# Substitutions in a minibinder against PurS

The surface that the binder covers on PurS, a subunit of bacterial phosphoribosylformylglycinamidine synthase, is made of loops flanked by helices and strands. It combines aliphatic side chains and prolines with a few polar and charged groups.

Target sequence: MFEVKITINLKPTVNNPEGLTIKSSLESLGFSNLNSVRVGKNIIVKIDSDDKNEVILQVEEMCSKLLANPIIEQYEFDINQI

Starting binder, a 68-residue minibinder with three helices: GPLSEEDERDLRSVTRYASSLLEAGEDPRRILNYLENVAAGVKSPALQVVLSFWAYRFEEYVEALERQ

Co-folded model of the target and the binder:
């Protein structure tokens, strides 16, 4: 069995409105040295398989076809056997 | 069922076009309307699921922009 930790972030060229709001709020609280704040999503999937290479291909399809919107988002993932 | 090869080509075409509009500075709300129209017009159930979910995720982004 594999545990897959998928990170979904907006592409660097895409404004991150939630990040901008958090940055502004933190600055109002006195955290004035912030260069940037960006927010993403973490998706954790458990896959019942004993073939890591098969899992890699499956996760690539899941991310590229559904989990990340390729217009504005990018993804990366880590796979650990459990 | 799973996405066919034609579905995958359609997704790549939609992605390429919408991404080019965003890079060109097109109004994100108009890009959302395009995605919603494409999702409504496809016959493939698998493709409809994917495009509807992409439109949903893109709408969250558009609404966040409009709240600024």
């Amino acid at each position: 069995m594999f545990e897959v930790k998928i990170t979904i972030n907006l592409k660097p060229t895409v404004n991150n409105p939630e990040g901008l709001t958090i940055k502004s709020s933190l600055e109002s609280l006195g955290f004035s040295n912030l260069n940037s704040v960006r927010v993403g999503k973490n998706i954790i999937v458990k896959i019942d398989s004993d073939d890591k290479n098969e899992v890699i291909l499956q996760v690539e399809e899941m991310c590229s076809k559904l989990l990340a919107n390729p217009i504005i988002e990018q993804y990366e993932f880590d796979i650990n056997q459990i | 069922g799973p996405l066919s090869e034609e579905d995958e080509r359609d997704l790549r075409s939609v992605t390429r076009y919408a991404s080019s509009l965003l890079e060109a500075g097109e109004d994100p709300r108009r890009i959302l309307n395009y995605l919603e129209n494409v999702a409504a017009g496809v016959k493939s159930p698998a493709l409809q699921v994917v495009l509807s979910f992409w439109a949903y995720r893109f709408e969250e982004y558009v609404e966040a922009l409009e709240r600024q």

All structures here are computed, so every effect on binding should be read as a prediction rather than a measurement. Each variant is compared with the parent sequence, the best design up to that point. Substitutions always refer to the binder.

## F58Y

Problem: The starting binder has no reliably modeled placement on PurS, so its residues have no known partners. What follows from adding a hydroxyl to its Phe58, in helix 3?

Solution: F58Y is predicted to be deleterious. The placement stays uncertain, so no contact explains the result.

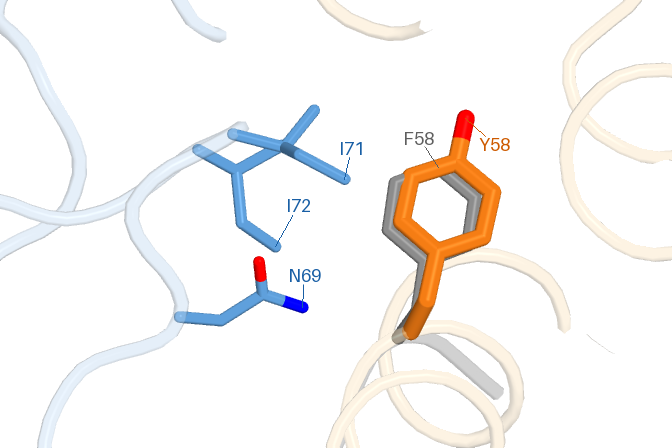
F58Y is shown with target Asn69, Ile71 and Ile72, with the old side chain gray, the new one orange and target residues blue, as in all the close-ups. Throughout, dashed lines are the polar contacts of just the one model drawn; the text follows the consensus of the predictions, so the two can differ.

## L22E + R57Y

Problem: Binder Leu22 in helix 1 becomes acidic, while Arg57 in helix 3 trades its positive charge for an aromatic ring. How does the pair fare?

Solution: It comes out behind in the prediction. The complex remains poorly defined, and the effects of the two substitutions cannot be separated.

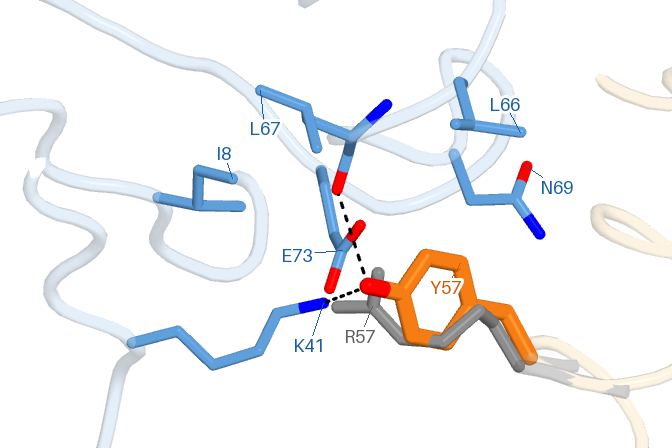
R57Y is shown with target Ile8, Lys41, Leu66, Leu67, Asn69 and Glu73.

## L3G

Problem: Binder Leu3 lies in the N-terminal loop. What does removing its side chain do?

Solution: L3G is predicted to be neutral. The binder still has no settled position, so this says little about what leucine might offer in a defined complex.

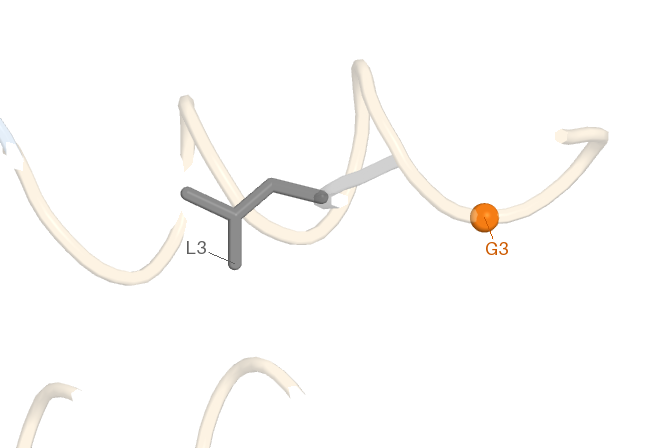
L3G is shown with the old binder laid onto the new pose and no target residue close enough to draw.

## L3D

Problem: The same leucine now becomes a short, negatively charged aspartate. How does the calculation respond?

Solution: The variant ranks about level with the parent sequence. No dependable placement emerges, and the starting design remains the parent.

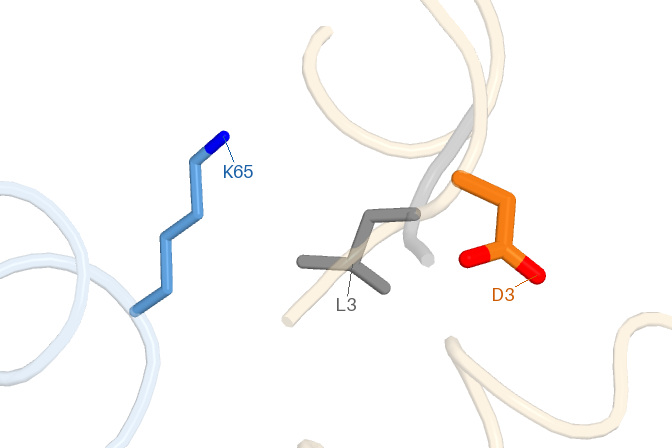
L3D is shown with target Lys65.

## S19D + L35M

Problem: Binder Ser19 in helix 1 gains a negative charge, and Leu35 in helix 2 becomes the more flexible methionine. What is their joint effect?

Solution: The calculation disfavors the pair, again without locating the binder reliably. Aspartate is generally a poor fit within helices, but either substitution could be responsible.

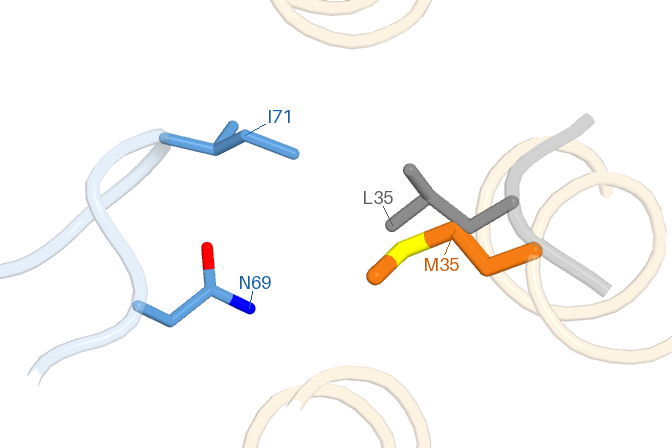
L35M is shown with target Asn69 and Ile71.

## E8A + Y61R

Problem: Binder Glu8 in helix 1 loses its carboxylate, and Tyr61 in helix 3 gives way to arginine. How does this more positive binder compare?

Solution: The combination is predicted to be damaging. With the interface unresolved, the loss cannot be assigned to charge, to the missing ring or to either position alone.

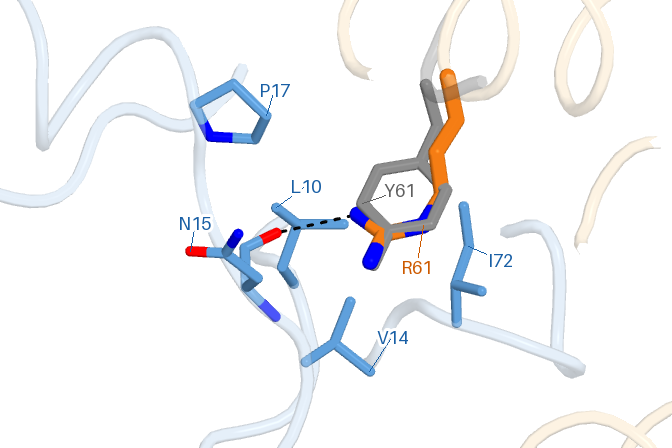
Y61R is shown with target Leu10, Val14, Asn15, Pro17 and Ile72.

## Y61I

Problem: Binder Tyr61 now changes alone, to a smaller, branched hydrophobic residue. What is the effect?

Solution: Y61I ranks worse, and the placement is still unreliable. Hydrophobicity alone appears insufficient here, perhaps because isoleucine lacks the reach and flat face of a ring.

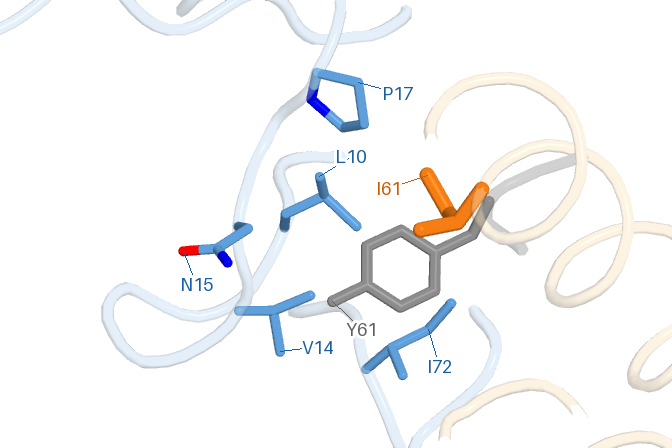
Y61I is shown with target Leu10, Val14, Asn15, Pro17 and Ile72.

## A18T

Problem: What happens when binder Ala18, in helix 1, becomes the larger and more polar threonine?

Solution: A18T is disfavored by the calculation. There are no trustworthy contacts to inspect, though threonine branches close to the backbone and may suit the helix less well than alanine.

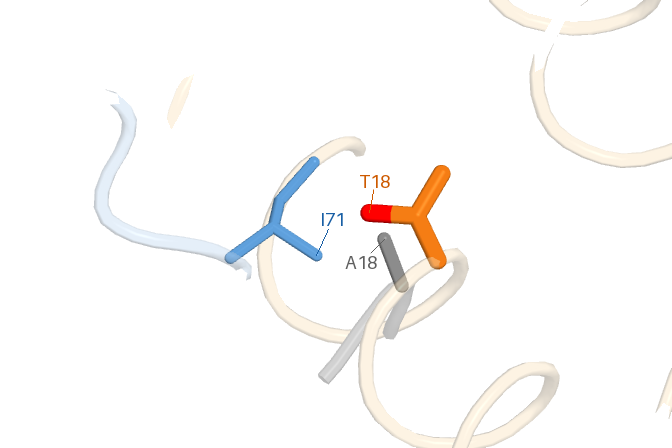
A18T is shown with target Ile71.

## Q68R

Problem: Gln68 is the binder's last residue, just beyond helix 3. How does a longer, positive side chain fare there?

Solution: Arginine is predicted to be tolerated, with no clear gain. The complex stays undefined, and the parent sequence is still the starting design.

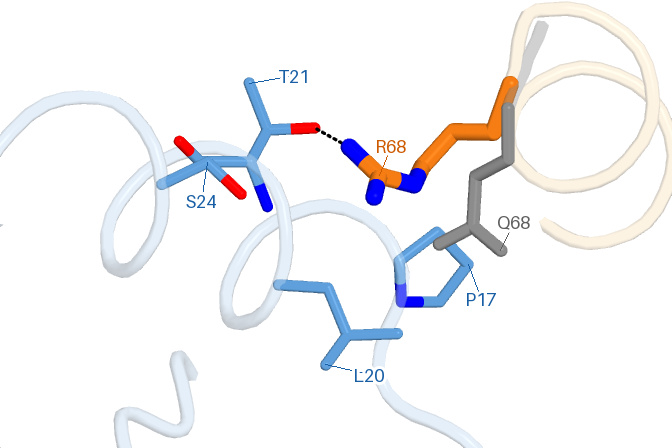
Q68R is shown with target Pro17, Leu20, Thr21 and Ser24.

## A64G

Problem: Binder Ala64 sits near the end of helix 3. What follows from removing its methyl group?

Solution: A64G is predicted to be beneficial and joins the parent sequence. The binder now has a well-defined placement, in which Gly64 just grazes target Pro17. Glycine usually destabilizes helices, and so faint a contact hardly explains the gain. One possibility is that losing the methyl lets the helix settle closer to the proline ring.

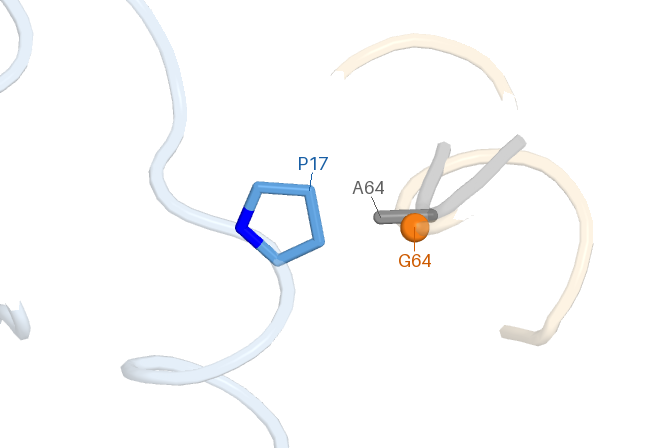
A64G is shown with target Pro17.

## E8Y

Problem: In the new parent sequence, binder Glu8 forms a salt bridge with target Lys65. What does tyrosine do in its place?

Solution: E8Y comes out behind in the prediction, and the defined placement is lost. Tyrosine cannot supply a negative charge for the lysine, which suggests that the salt bridge helps position helix 1. The earlier variant containing E8A fits this reading, although it also carried Y61R.

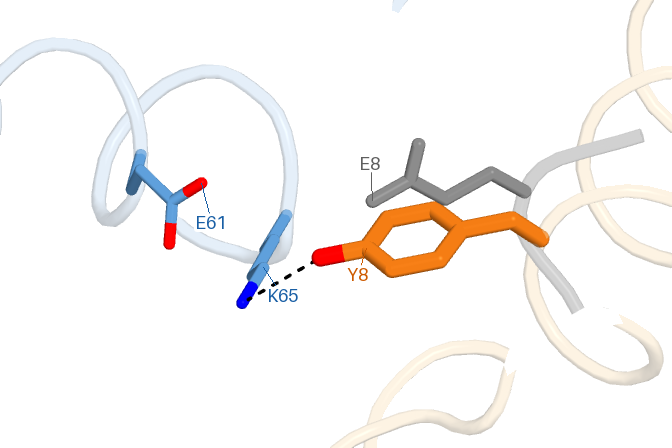
E8Y is shown with target Glu61 and Lys65.

## T15V + K43R

Problem: Binder Thr15 in helix 1 rests against target Pro70, while binder Lys43, in a loop, has no persistent partner on PurS. How do valine and arginine compare at these positions?

Solution: The pair is predicted to be strongly advantageous, and both substitutions are carried forward. Val15 still rests against Pro70, and Arg43 makes no lasting target contact. Elsewhere, binder Arg57 gains packing against target Asn69 and Glu73, while binder Gln68 loses its contact with target Leu20.

Valine has nearly the shape of threonine, with a methyl in place of the hydroxyl, so it plausibly suits the nonpolar proline ring better. Neither substitution is tested alone, however, and the credit belongs to the pair.

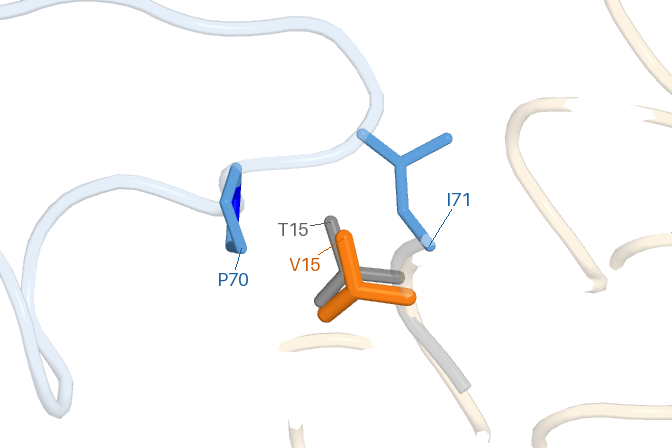
T15V is shown with target Pro70 and Ile71.

## L3Y + L35I

Problem: Binder Leu3 lies against target Lys65, and binder Leu35 against target Ile71. What results from an aromatic ring at the first position and a leucine isomer at the second?

Solution: The variant ranks far worse. Yet both contacts persist, and Tyr3 even adds a hydrogen bond to the backbone of target Lys65, so the contacts do not explain the drop. Both variants that replace Leu35 fare poorly, hinting that its exact shape matters, but each includes a second substitution.

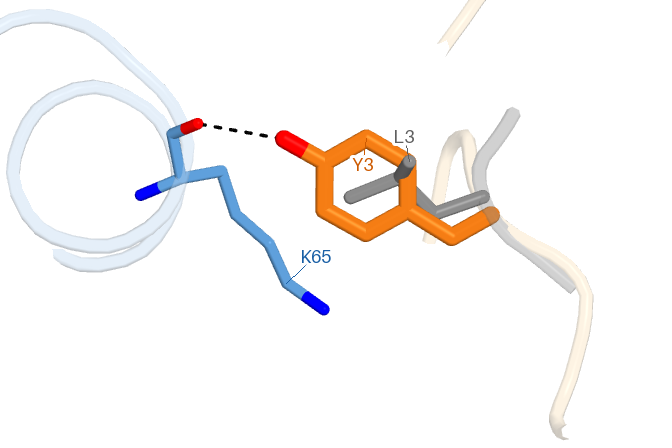
L3Y is shown with target Lys65.

## Y61W

Problem: Binder Tyr61 nestles among target Leu10, Val14 and Ile72. How does the larger ring system of tryptophan fare in this hydrophobic patch?

Solution: Y61W is favored by the calculation and enters the parent sequence. Trp61 keeps these partners and adds a hydrogen bond to the backbone of target Asn15, while binder Gln68 loses one to target Thr21. The indole probably covers the patch more fully while offering a polar group at its edge. A preference for a broad aromatic side chain also fits the earlier setbacks with isoleucine and, less directly, arginine.

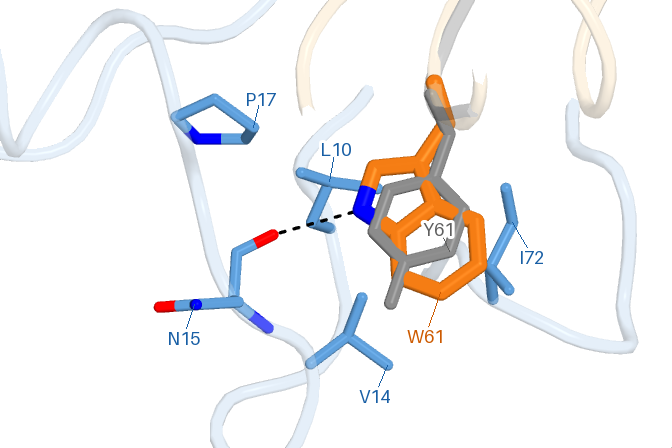
Y61W is shown with target Leu10, Val14, Asn15, Pro17 and Ile72.

## F58K

Problem: Binder Phe58 presses against target Ile72. What happens when a flexible, positive lysine replaces the ring?

Solution: F58K is predicted to be severely damaging, and the binder no longer has a reliable placement. Lysine likely brings a charge into a spot that needs nonpolar packing. Since F58Y also ranks worse than its own parent, this position seems to resist polar groups even when the ring is kept.

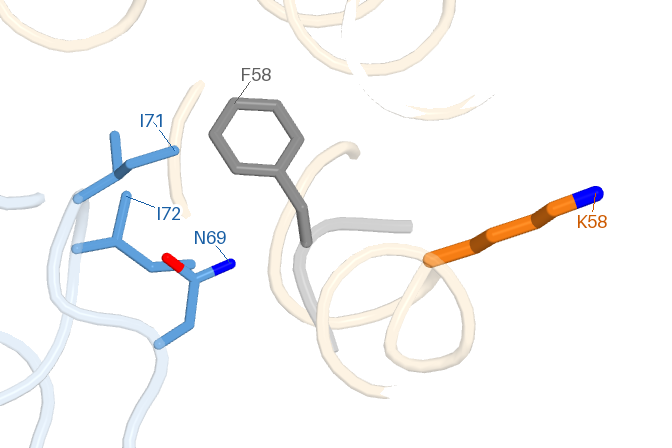
F58K is shown with target Asn69, Ile71 and Ile72, with the variant laid onto the earlier design's pose.

## D10T

Problem: Binder Asp10, in helix 1, has no lasting contact with PurS. What is the effect of an uncharged threonine?

Solution: D10T is predicted to be neutral and is not kept. Thr10 also lacks a regular partner. Binder Gln68 regains its hydrogen bond to target Thr21, with no evident benefit.

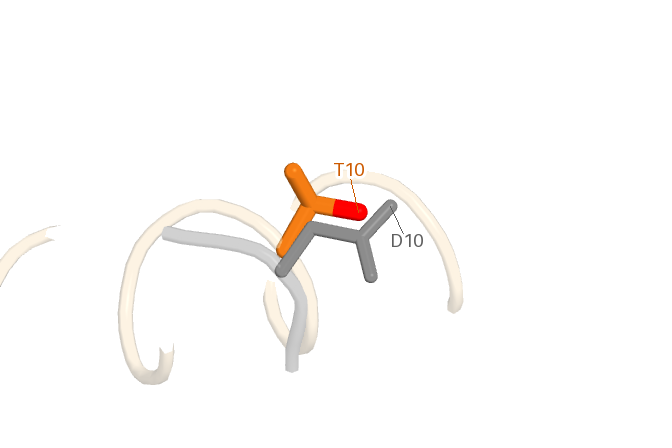
D10T is shown with no target residue close enough to draw.

## P2R + S13A

Problem: Neither binder Pro2, in the N-terminal loop, nor Ser13, in helix 1, touches the target consistently. How do arginine and alanine fare there?

Solution: The pair comes out about even in the prediction, leaving the parent sequence unchanged. Neither new residue engages PurS steadily, which probably explains why such different chemistry is accepted.

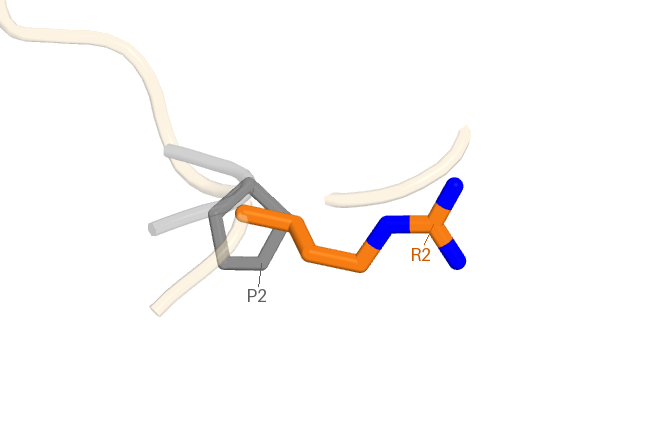
P2R is shown with no target residue close enough to draw.

## D10T + A24S

Problem: D10T now accompanies a change from alanine to serine at binder position 24, also in helix 1. Neither original residue has a stable target partner. What does the combination do?

Solution: It is predicted to be tolerated but offers no advantage and is set aside. Both positions remain without steady contacts. As D10T alone is neutral, A24S appears to add little.

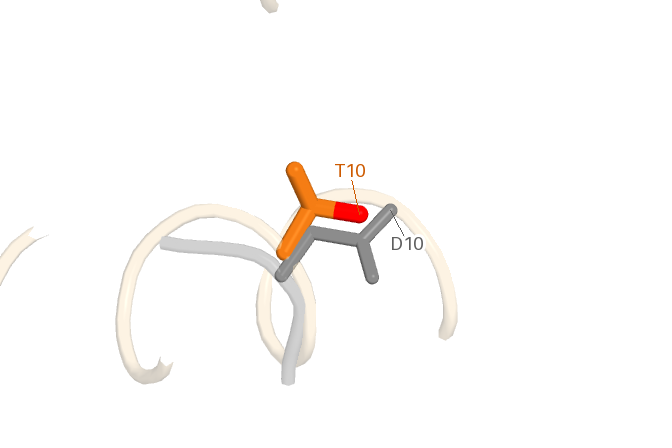
D10T is shown in the double variant, with no target residue close enough to draw.

## E6R

Problem: Binder Glu6, in helix 1, makes no sustained contact with PurS. What follows from reversing its charge?

Solution: E6R ranks much the same as the parent sequence and is not adopted. Arg6 finds no regular partner, although the hydrogen bond between binder Gln68 and target Thr21 reappears. Compared with the result at nearby Glu8, this suggests that a charge matters most where it meets a target residue.

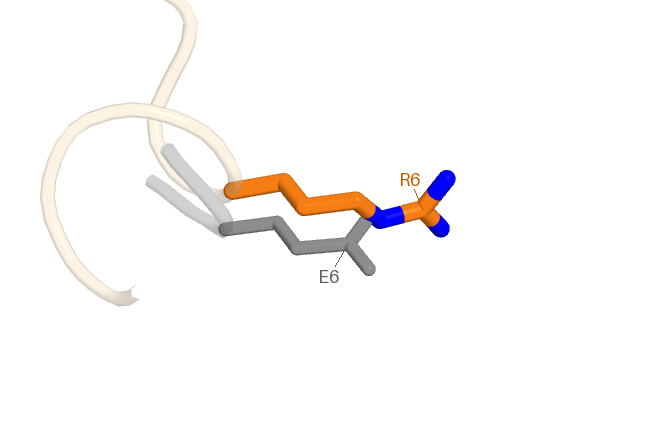
E6R is shown with no target residue close enough to draw.

## The final design and what PurS asks of a binder

The best design carries T15V + K43R + Y61W + A64G. It ranks far better than the starting binder, and its modeled interface is well defined.

Final sequence: GPLSEEDERDLRSVVRYASSLLEAGEDPRRILNYLENVAAGVRSPALQVVLSFWAYRFEEWVEGLERQ

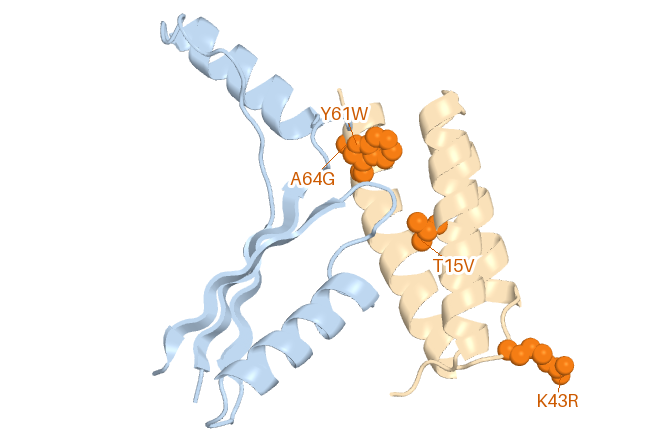
The whole final complex is shown with the target pale blue, the binder pale orange and the side chains that differ from the start as orange spheres.

The predictions favor nonpolar coverage of the target loop running from Leu66 to Ile72, much of it supplied by binder helix 3. Binder Phe53 lies against target Leu66 and Leu67. Binder Trp54 contacts target Lys65, Asn69 and Pro70 and forms backbone-involving hydrogen bonds with Leu66 and Asn69. Neither aromatic is varied here, so their roles are inferred from the model alone. The substitutions give more direct support for phenylalanine at binder position 58, against target Ile72, and for tryptophan at 61, spanning target Leu10, Val14 and Ile72 and bonding to the Asn15 backbone.

Smaller hydrophobic residues complete the fit, with binder Val15 on target Pro70, and binder Ala18 and Leu35 on target Ile71. Beside target Pro17, which binder Leu65 and Gln68 also touch, the calculation prefers glycine to alanine at binder position 64.

Complementary charges border this patch. Binder Glu8 pairs with target Lys65, and binder Glu60 with target Lys41. Binder Arg57 pairs with target Glu73 and hydrogen-bonds to the Leu67 backbone, although it also sits near the like charge of Lys41.

The predictions argue against polar groups at binder position 58, a smaller aliphatic residue at 61, threonine at 18 and loss of the acid at 8. Replacing Leu35 or Arg57 also calls for caution, though that evidence comes only from paired substitutions. Binder positions 2, 6, 10, 13 and 24 make no steady target contact, and the changes tried there are predicted to be tolerated without improving the design.